User: The target is a putative N-acetyltransferase from Aeromonas diversa: MTLTLRYEPLQSHHLKALAEVLMSPAVYQHIGGEVPPLHQFTLGLERAIAGPPAHCQDQRWLNYLVRSESGAILGRLEATIHHQIAEVAFLLSPDYWGRGIGTRALTWLHDEIYRVSGVREYWATTVHDNLRCQHLLTRCGYQGCAVPTHPLLSYDEGDLVFRYIMAV

The starting binder is a nanobody: EVQLVESGGGLVQPGGSLRLSCAASGFTFSSNDMSWVRQAPGKGLEWVSYISSGGDTINYADSVKGRFTISRDNSKNTLYLQMNSLRAEDTASYYCARDTALAIYYDVWGQGTLVTVSS

Here is the predicted structure of the unmutated complex.
Amino acid sequence: MTLTLRYEPLQSHHLKALAEVLMSPAVYQHIGGEVPPLHQFTLGLERAIAGPPAHCQDQRWLNYLVRSESGAILGRLEATIHHQIAEVAFLLSPDYWGRGIGTRALTWLHDEIYRVSGVREYWATTVHDNLRCQHLLTRCGYQGCAVPTHPLLSYDEGDLVFRYIMAV
Amino acid sequence: EVQLVESGGGLVQPGGSLRLSCAASGFTFSSNDMSWVRQAPGKGLEWVSYISSGGDTINYADSVKGRFTISRDNSKNTLYLQMNSLRAEDTASYYCARDTALAIYYDVWGQGTLVTVSS
Repeated sequence: MTLTLRYEPLQSHHLKALAEVLMSPAVYQHIGGEVPPLHQFTLGLERAIAGPPAHCQDQRWLNYLVRSESGAILGRLEATIHHQIAEVAFLLSPDYWGRGIGTRALTWLHDEIYRVSGVREYWATTVHDNLRCQHLLTRCGYQGCAVPTHPLLSYDEGDLVFRYIMAV
Repeated sequence: EVQLVESGGGLVQPGGSLRLSCAASGFTFSSNDMSWVRQAPGKGLEWVSYISSGGDTINYADSVKGRFTISRDNSKNTLYLQMNSLRAEDTASYYCARDTALAIYYDVWGQGTLVTVSS
């Protein structure tokens, strides 16, 4: 039986429960390497919830919680829309890896980005050692490519870059 | 690994000044826009100031404009916040961060530095 997923805008009252499912060494292995203290985990999420500051007026920030029908929190989705592209990011609880949930969540995110903005060109970055993320992106139709000439906000030197143009 | 270490906080009287520093490592500092944010006791997070990677674009929250000055030294991988004419409402923990739109990349924060403005 397929687990039913729900998606909702990220809000401050979600933060404690998200910390309980995402603050693990496995989640952070490829995004900084260390699990942050709870206070610092929540600072990052509070900034995301607050939305783009005045100097980012050319950007739209989308942040969602992924939840099962039963109410279990599974992870979060993030997109930043700028220059007619969207950069995406996602974290899932390790308890839900290997079940196709990441593919379904990212597919939903693409549809939602398109619905709210008309943008259908999606980009992601990840490190060479994050094979789970690379396989997930490939399953969703992304292809590895060169760093683009336009700004790519999530890119650090040495990252792999993936691009997907969704057919509509 | 990305590290940001804030320093320079302390107790200061109203009208006083402090200079905060943020030492960066584990990423190419000169290629990244940077921000200061703060959190007052019992309050939510408030963005304070932004500086572009080259230092040519700078923004402030209205609450600090004219009193605070952000700067950076890319040769030392260091971000600064000069705080003048301090008020009781500036009391907060101050954090520096890479200014990226993807909050997942903000999950690596320093410990912050406490500024207390009190008589």

Where does it sit?

Reply: Its CDR3 lies against target strands carrying Trp61, Glu78 and Ala89. Its framework meets the helix around target Leu43 and Arg47, and CDR2 touches target His55. Numbering is sequential along each chain. All structures and outcomes here are computed, not measured.

User: Taking that nanobody as the template, what about p.Ser35Gly, p.Thr100Ala and p.Tyr106Asp?

Reply: Predicted binding is reduced, so the template stays. The original residues only graze target His55, Arg47 and Gly44, among others, and the design has no reliable pose to explain the loss.

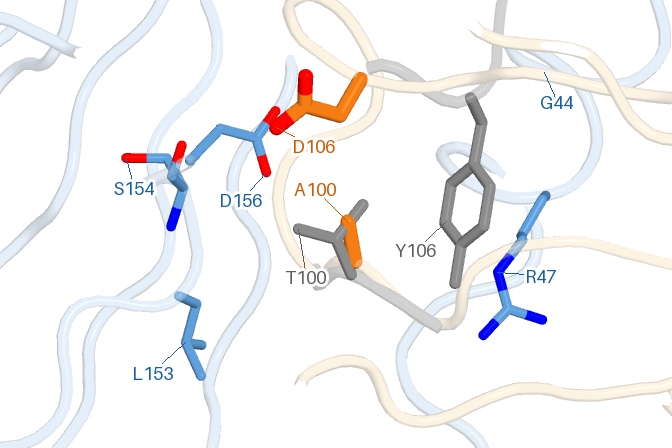
Swaps p.Tyr106Asp and p.Thr100Ala on the template's pose near target Gly44, Arg47 and Leu153, with old side chains gray, new ones orange and target residues blue. Dashes in these pictures mark polar contacts in a single prediction; only those that persist from model to model count as bonds in the text.

User: And p.Tyr50Lys with p.Ala101Pro?

Reply: Computed binding goes up, making this the template. In CDR2, Lys50 rests on target His55 as tyrosine does. In CDR3, Pro101 gives up a backbone hydrogen bond to target Thr80 but packs against Leu153 as well as Trp61 and Thr80. Either swap could be responsible.

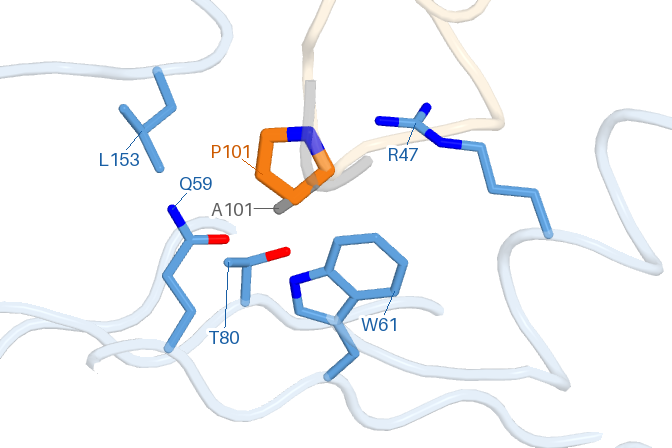
Swap p.Ala101Pro beside target Trp61, Thr80 and Leu153.

User: What do p.Asn32Arg and p.Tyr105Trp do?

Reply: They are predicted to be severely damaging. CDR1's Asn32 only brushes target Asp156, whereas Tyr105 lies against target Ile31 and Ala89 and hydrogen-bonds to Phe90's backbone. Tryptophan may fit poorly, but the pose is uncertain and the swaps are confounded.

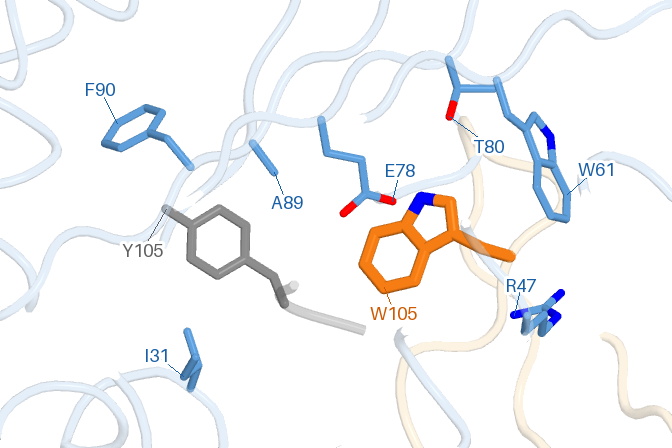
Swap p.Tyr105Trp on the template's pose, with target Ile31, Ala89 and Phe90.

User: How about p.Pro101Asp and p.Ile104Phe?

Reply: This design is expected to be a far weaker binder. The template's Ile104 nestles among target Arg76, Glu78, Ala89, Phe90 and Leu91. A ring could crowd that site, or charge could disrupt Pro101's packing; no dependable pose settles it.

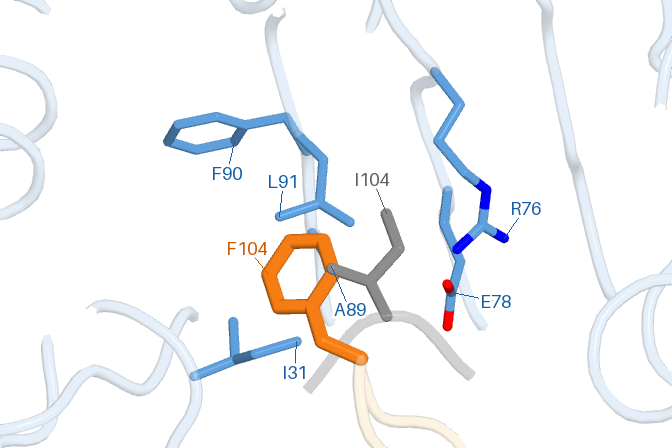
Swap p.Ile104Phe with target Arg76, Ala89, Phe90 and Leu91.

User: And p.Tyr105Phe alone?

Reply: Computed binding goes down sharply, with no trustworthy pose. Removing the hydroxyl precludes its hydrogen bond to target Phe90, which may be what anchors an aromatic ring here.

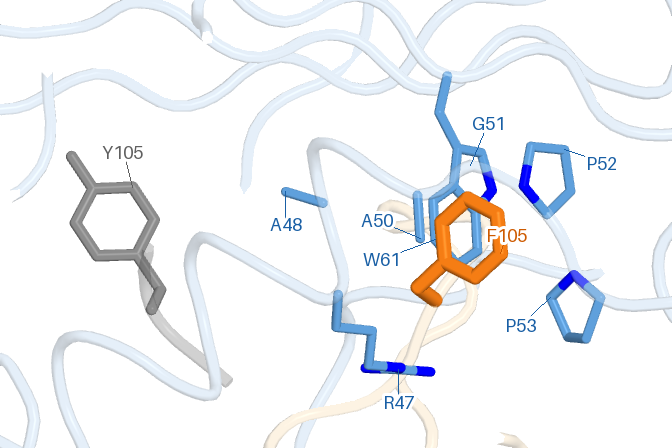
Swap p.Tyr105Phe on the template's pose, with target Arg47, Ala48 and Trp61.

User: What about p.Asp99Thr?

Reply: It is expected to reduce affinity greatly. Asp99 touches and hydrogen-bonds to target His55, and the shorter, neutral threonine may be unable to substitute, though its placement is uncertain.

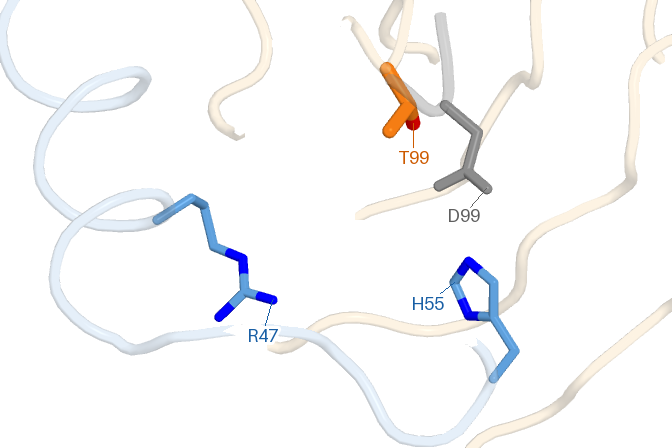
Swap p.Asp99Thr near target Arg47 and His55.

User: And p.Tyr106Ser?

Reply: Predicted binding is improved, and this becomes the template. Tyr106, by now against target Ser154 and Asp156, hydrogen-bonds to Ser154's backbone and Asp159. Serine instead hydrogen-bonds to Asp156, suggesting that a small hydroxyl suits this acidic patch.

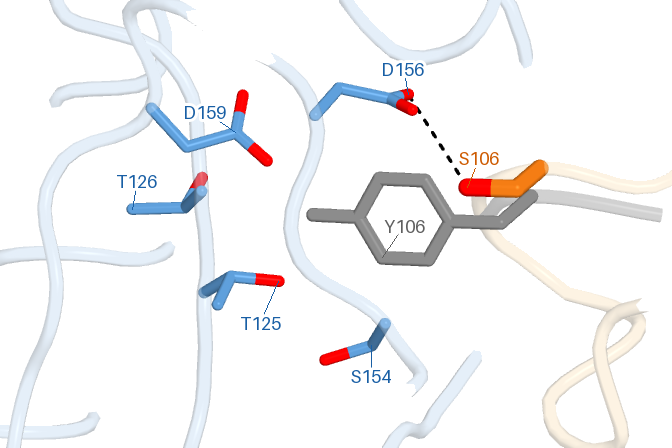
Swap p.Tyr106Ser beside target Ser154, Asp156 and Asp159.

User: What happens with p.Leu102Met, p.Ala103Ser and p.Tyr105Leu?

Reply: Together they are predicted to be advantageous, and all enter the template. Met102 trades target Thr80 for Val88, keeping Glu78, Glu87 and Ser154. Ser103 retains the backbone bond to target Glu78 and adds hydrogen bonds to Arg76 and Glu78. Leu105 keeps only target Ala89, so tyrosine's bond to Phe90 is dispensable here. Binder Thr100 loses its backbone bond to Arg47. No swap earns sole credit.

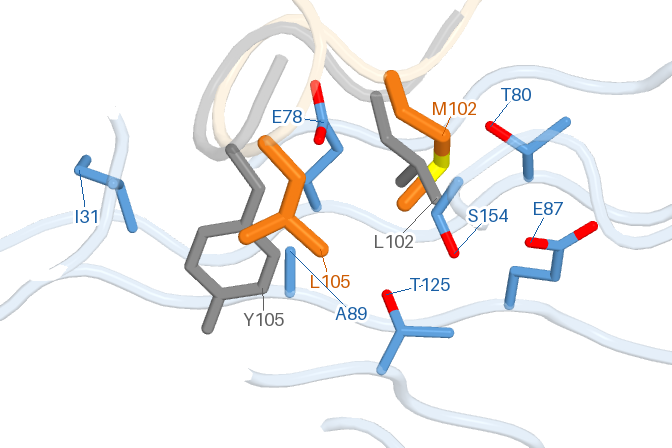
Swaps p.Leu102Met and p.Tyr105Leu among target Ile31, Glu78, Glu87 and Ala89.

User: And p.Ser103Asp with p.Ile104Phe?

Reply: Predicted binding is reduced; the template stands. Asp103 has no lasting contact, perhaps repelled by target Glu78. Phe104 abandons isoleucine's site for target Arg47, Ala48 and Trp61, while still touching Glu78. Binder Arg98 loses its salt bridge to Asp156, although Asp99 gains one to Arg47.

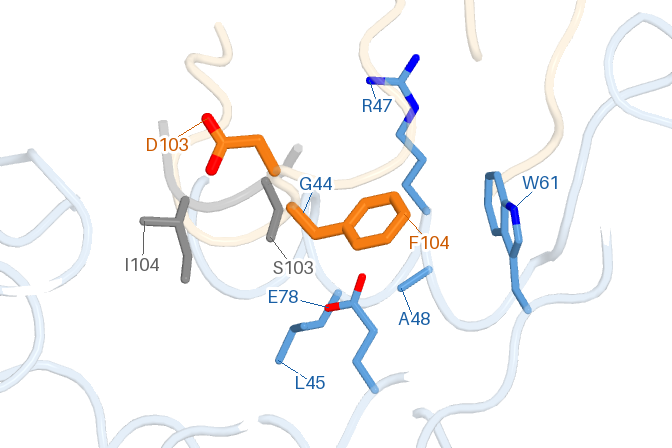
Swaps p.Ile104Phe and p.Ser103Asp near target Arg47, Trp61 and Glu78, with the old binder laid onto the new pose.

User: What about p.Asn59Tyr, p.Thr100Asp and p.Met102Glu?

Reply: A much weaker binder is expected, with no clear pose. In the template, CDR2's Asn59 meets target His55, Thr100 makes little contact, and Met102 lies against target Glu78 and Glu87. Added acids could be repelled there, but the swaps cannot be separated.

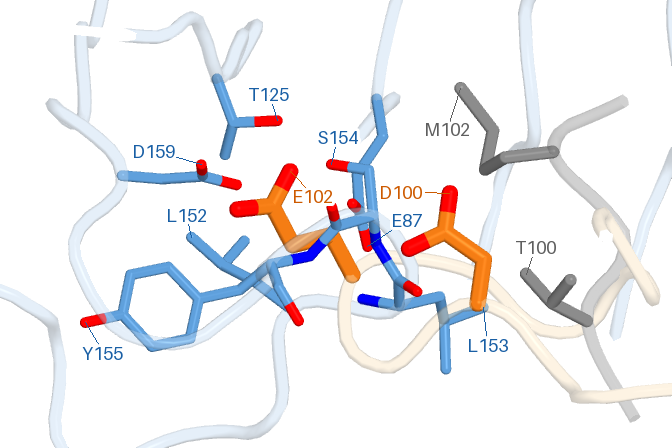
Swaps p.Met102Glu and p.Thr100Asp on the template's pose, near target Glu87, Leu153 and Ser154.

User: And p.Asp99Ala?

Reply: It is predicted to be highly damaging. Alanine loses the hydrogen bond to target His55 and merely skims Arg47. Binder Ser103 also releases Arg76, and Ile104 leaves Ala89, so Asp99 may help position the whole loop.

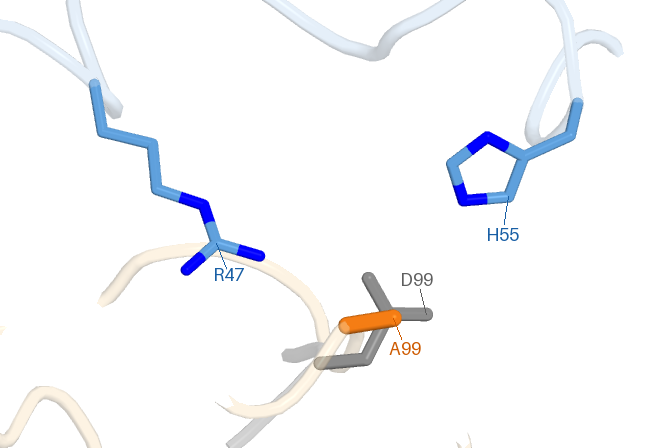
Swap p.Asp99Ala beside target Arg47 and His55.

User: How does p.Leu105His fare?

Reply: Computed binding goes down steeply. The nanobody docks differently, with His105 against target Ala48 and Trp61 instead of Ala89. Leucine's spot may accommodate this polar ring poorly.

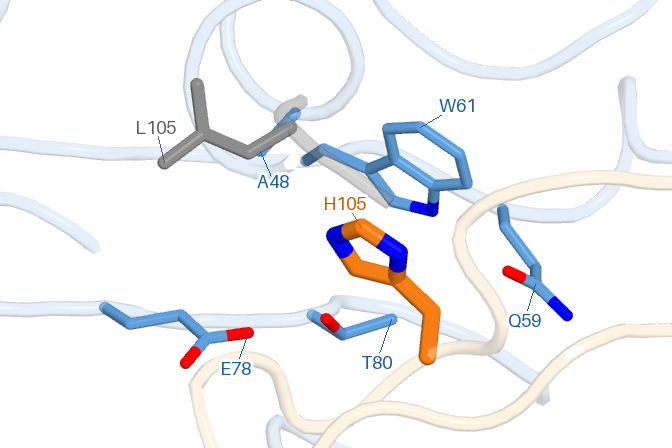
Swap p.Leu105His near target Ala48 and Trp61, with the old binder laid onto the new pose.

User: And p.Leu105Val?

Reply: This swap is expected to enhance affinity and joins the template. Valine contacts target Ser154 rather than Ala89, and binder Met102 now reaches Leu153. The smaller branched side chain may let the loop settle better.

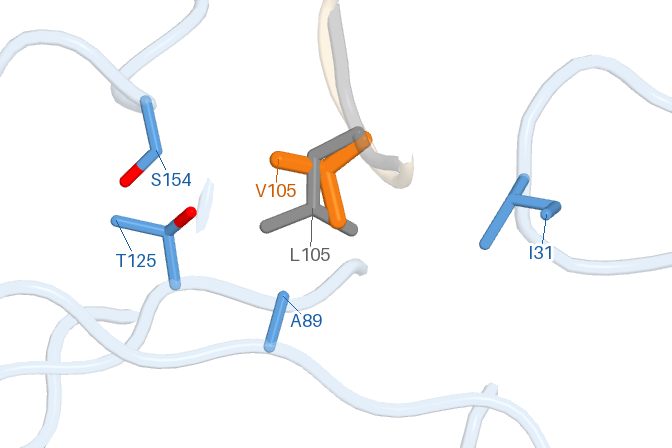
Swap p.Leu105Val with target Ile31, Ala89 and Ser154.

User: What do p.Lys50Asp and p.Thr100Ser do?

Reply: Predicted binding is greatly reduced. Asp50 loses contact with target His55, and binder Gln39 loses its hydrogen bond to Glu46, although binder Asp33 picks up His55. Ser100, like threonine, scarcely touches the target, so position 50 is the likelier, though unproven, cause.

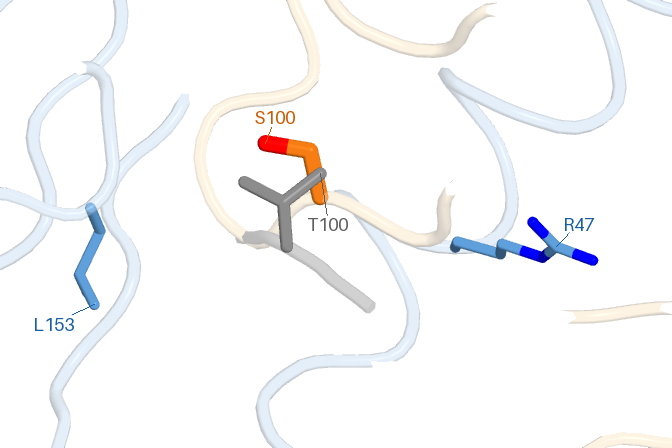
Swap p.Thr100Ser near target Arg47 and Leu153.

User: What about p.Ser103Pro?

Reply: Computed binding goes down. Proline rests against target Glu78 but has neither hydroxyl nor backbone NH, and serine's hydrogen bonds to Arg76 and Glu78 vanish. New contacts from binder Pro101 and Met102 to Thr80 apparently cannot compensate.

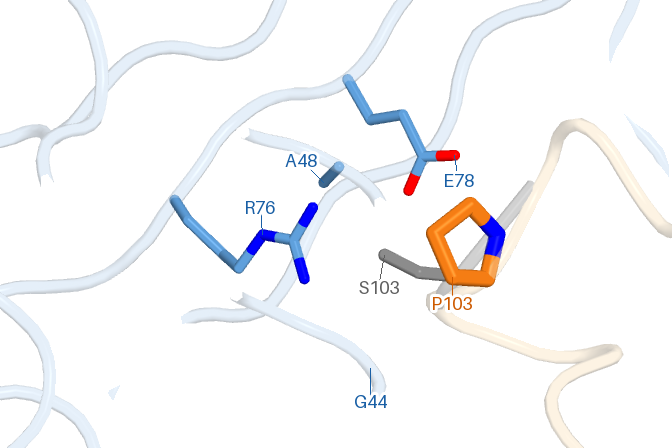
Swap p.Ser103Pro beside target Arg76 and Glu78.

User: And p.Ser103Arg?

Reply: It is expected to reduce affinity substantially. Arginine keeps the backbone bond to target Glu78, hydrogen-bonds to Thr125 and Ser154, and forms salt bridges with Asp156 and Asp159. Yet serine's side-chain bonds disappear, and binder Met102 leaves Leu153. Those losses may outweigh the gains.

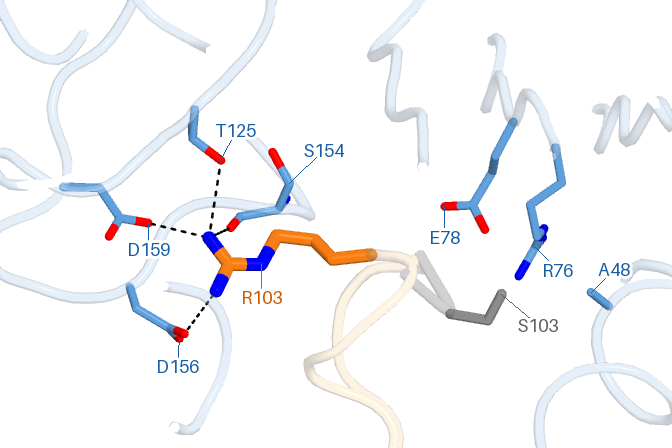
Swap p.Ser103Arg with target Arg76, Glu78, Asp156 and Asp159.

User: Which design comes out best?

Reply: The template carrying p.Tyr50Lys, p.Ala101Pro, p.Leu102Met, p.Ala103Ser, p.Tyr105Val and p.Tyr106Ser is expected to be a far stronger binder than the start, with a confidently modelled interface: EVQLVESGGGLVQPGGSLRLSCAASGFTFSSNDMSWVRQAPGKGLEWVSKISSGGDTINYADSVKGRFTISRDNSKNTLYLQMNSLRAEDTASYYCARDTPMSIVSDVWGQGTLVTVSS

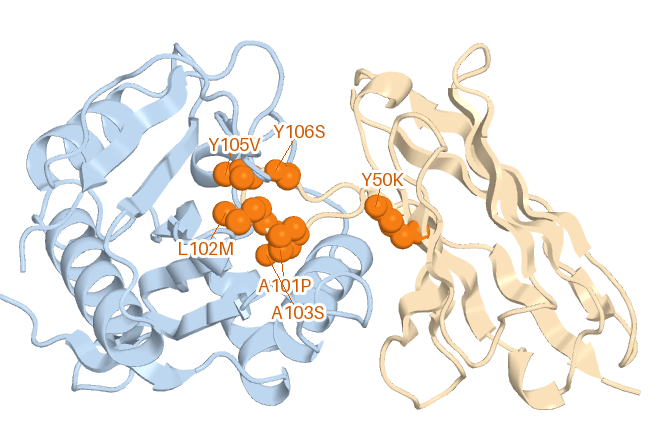
The final complex, with the target pale blue, the binder pale orange and changed side chains as orange spheres.

User: What does this target want from a binder?

Reply: The predictions favor a CDR3 that packs against the strands and hydrogen-bonds to target Glu78 through its backbone. It carries proline at 101 against Trp61, methionine at 102 across Glu87 and Leu153, and isoleucine at 104 against Ala89 and Leu91. Small side chains do best nearby: serine at 103 for Arg76 and Glu78, valine at 105 and serine at 106.

Binder Asp99 should keep its hydrogen bond to target His55, with Lys50 packing alongside. Binder Arg98 and Asp107 pair with target Asp156 and Arg47, while framework Leu45, Tyr95 and Trp109 cover the helix.

The predictions disfavor replacing Asp99, proline or arginine at 103, and phenylalanine or histidine at 105. Acids at 50, 100 to 103 or 106, phenylalanine at 104 and tryptophan at 105 also look unfavorable, though they appear only alongside other swaps.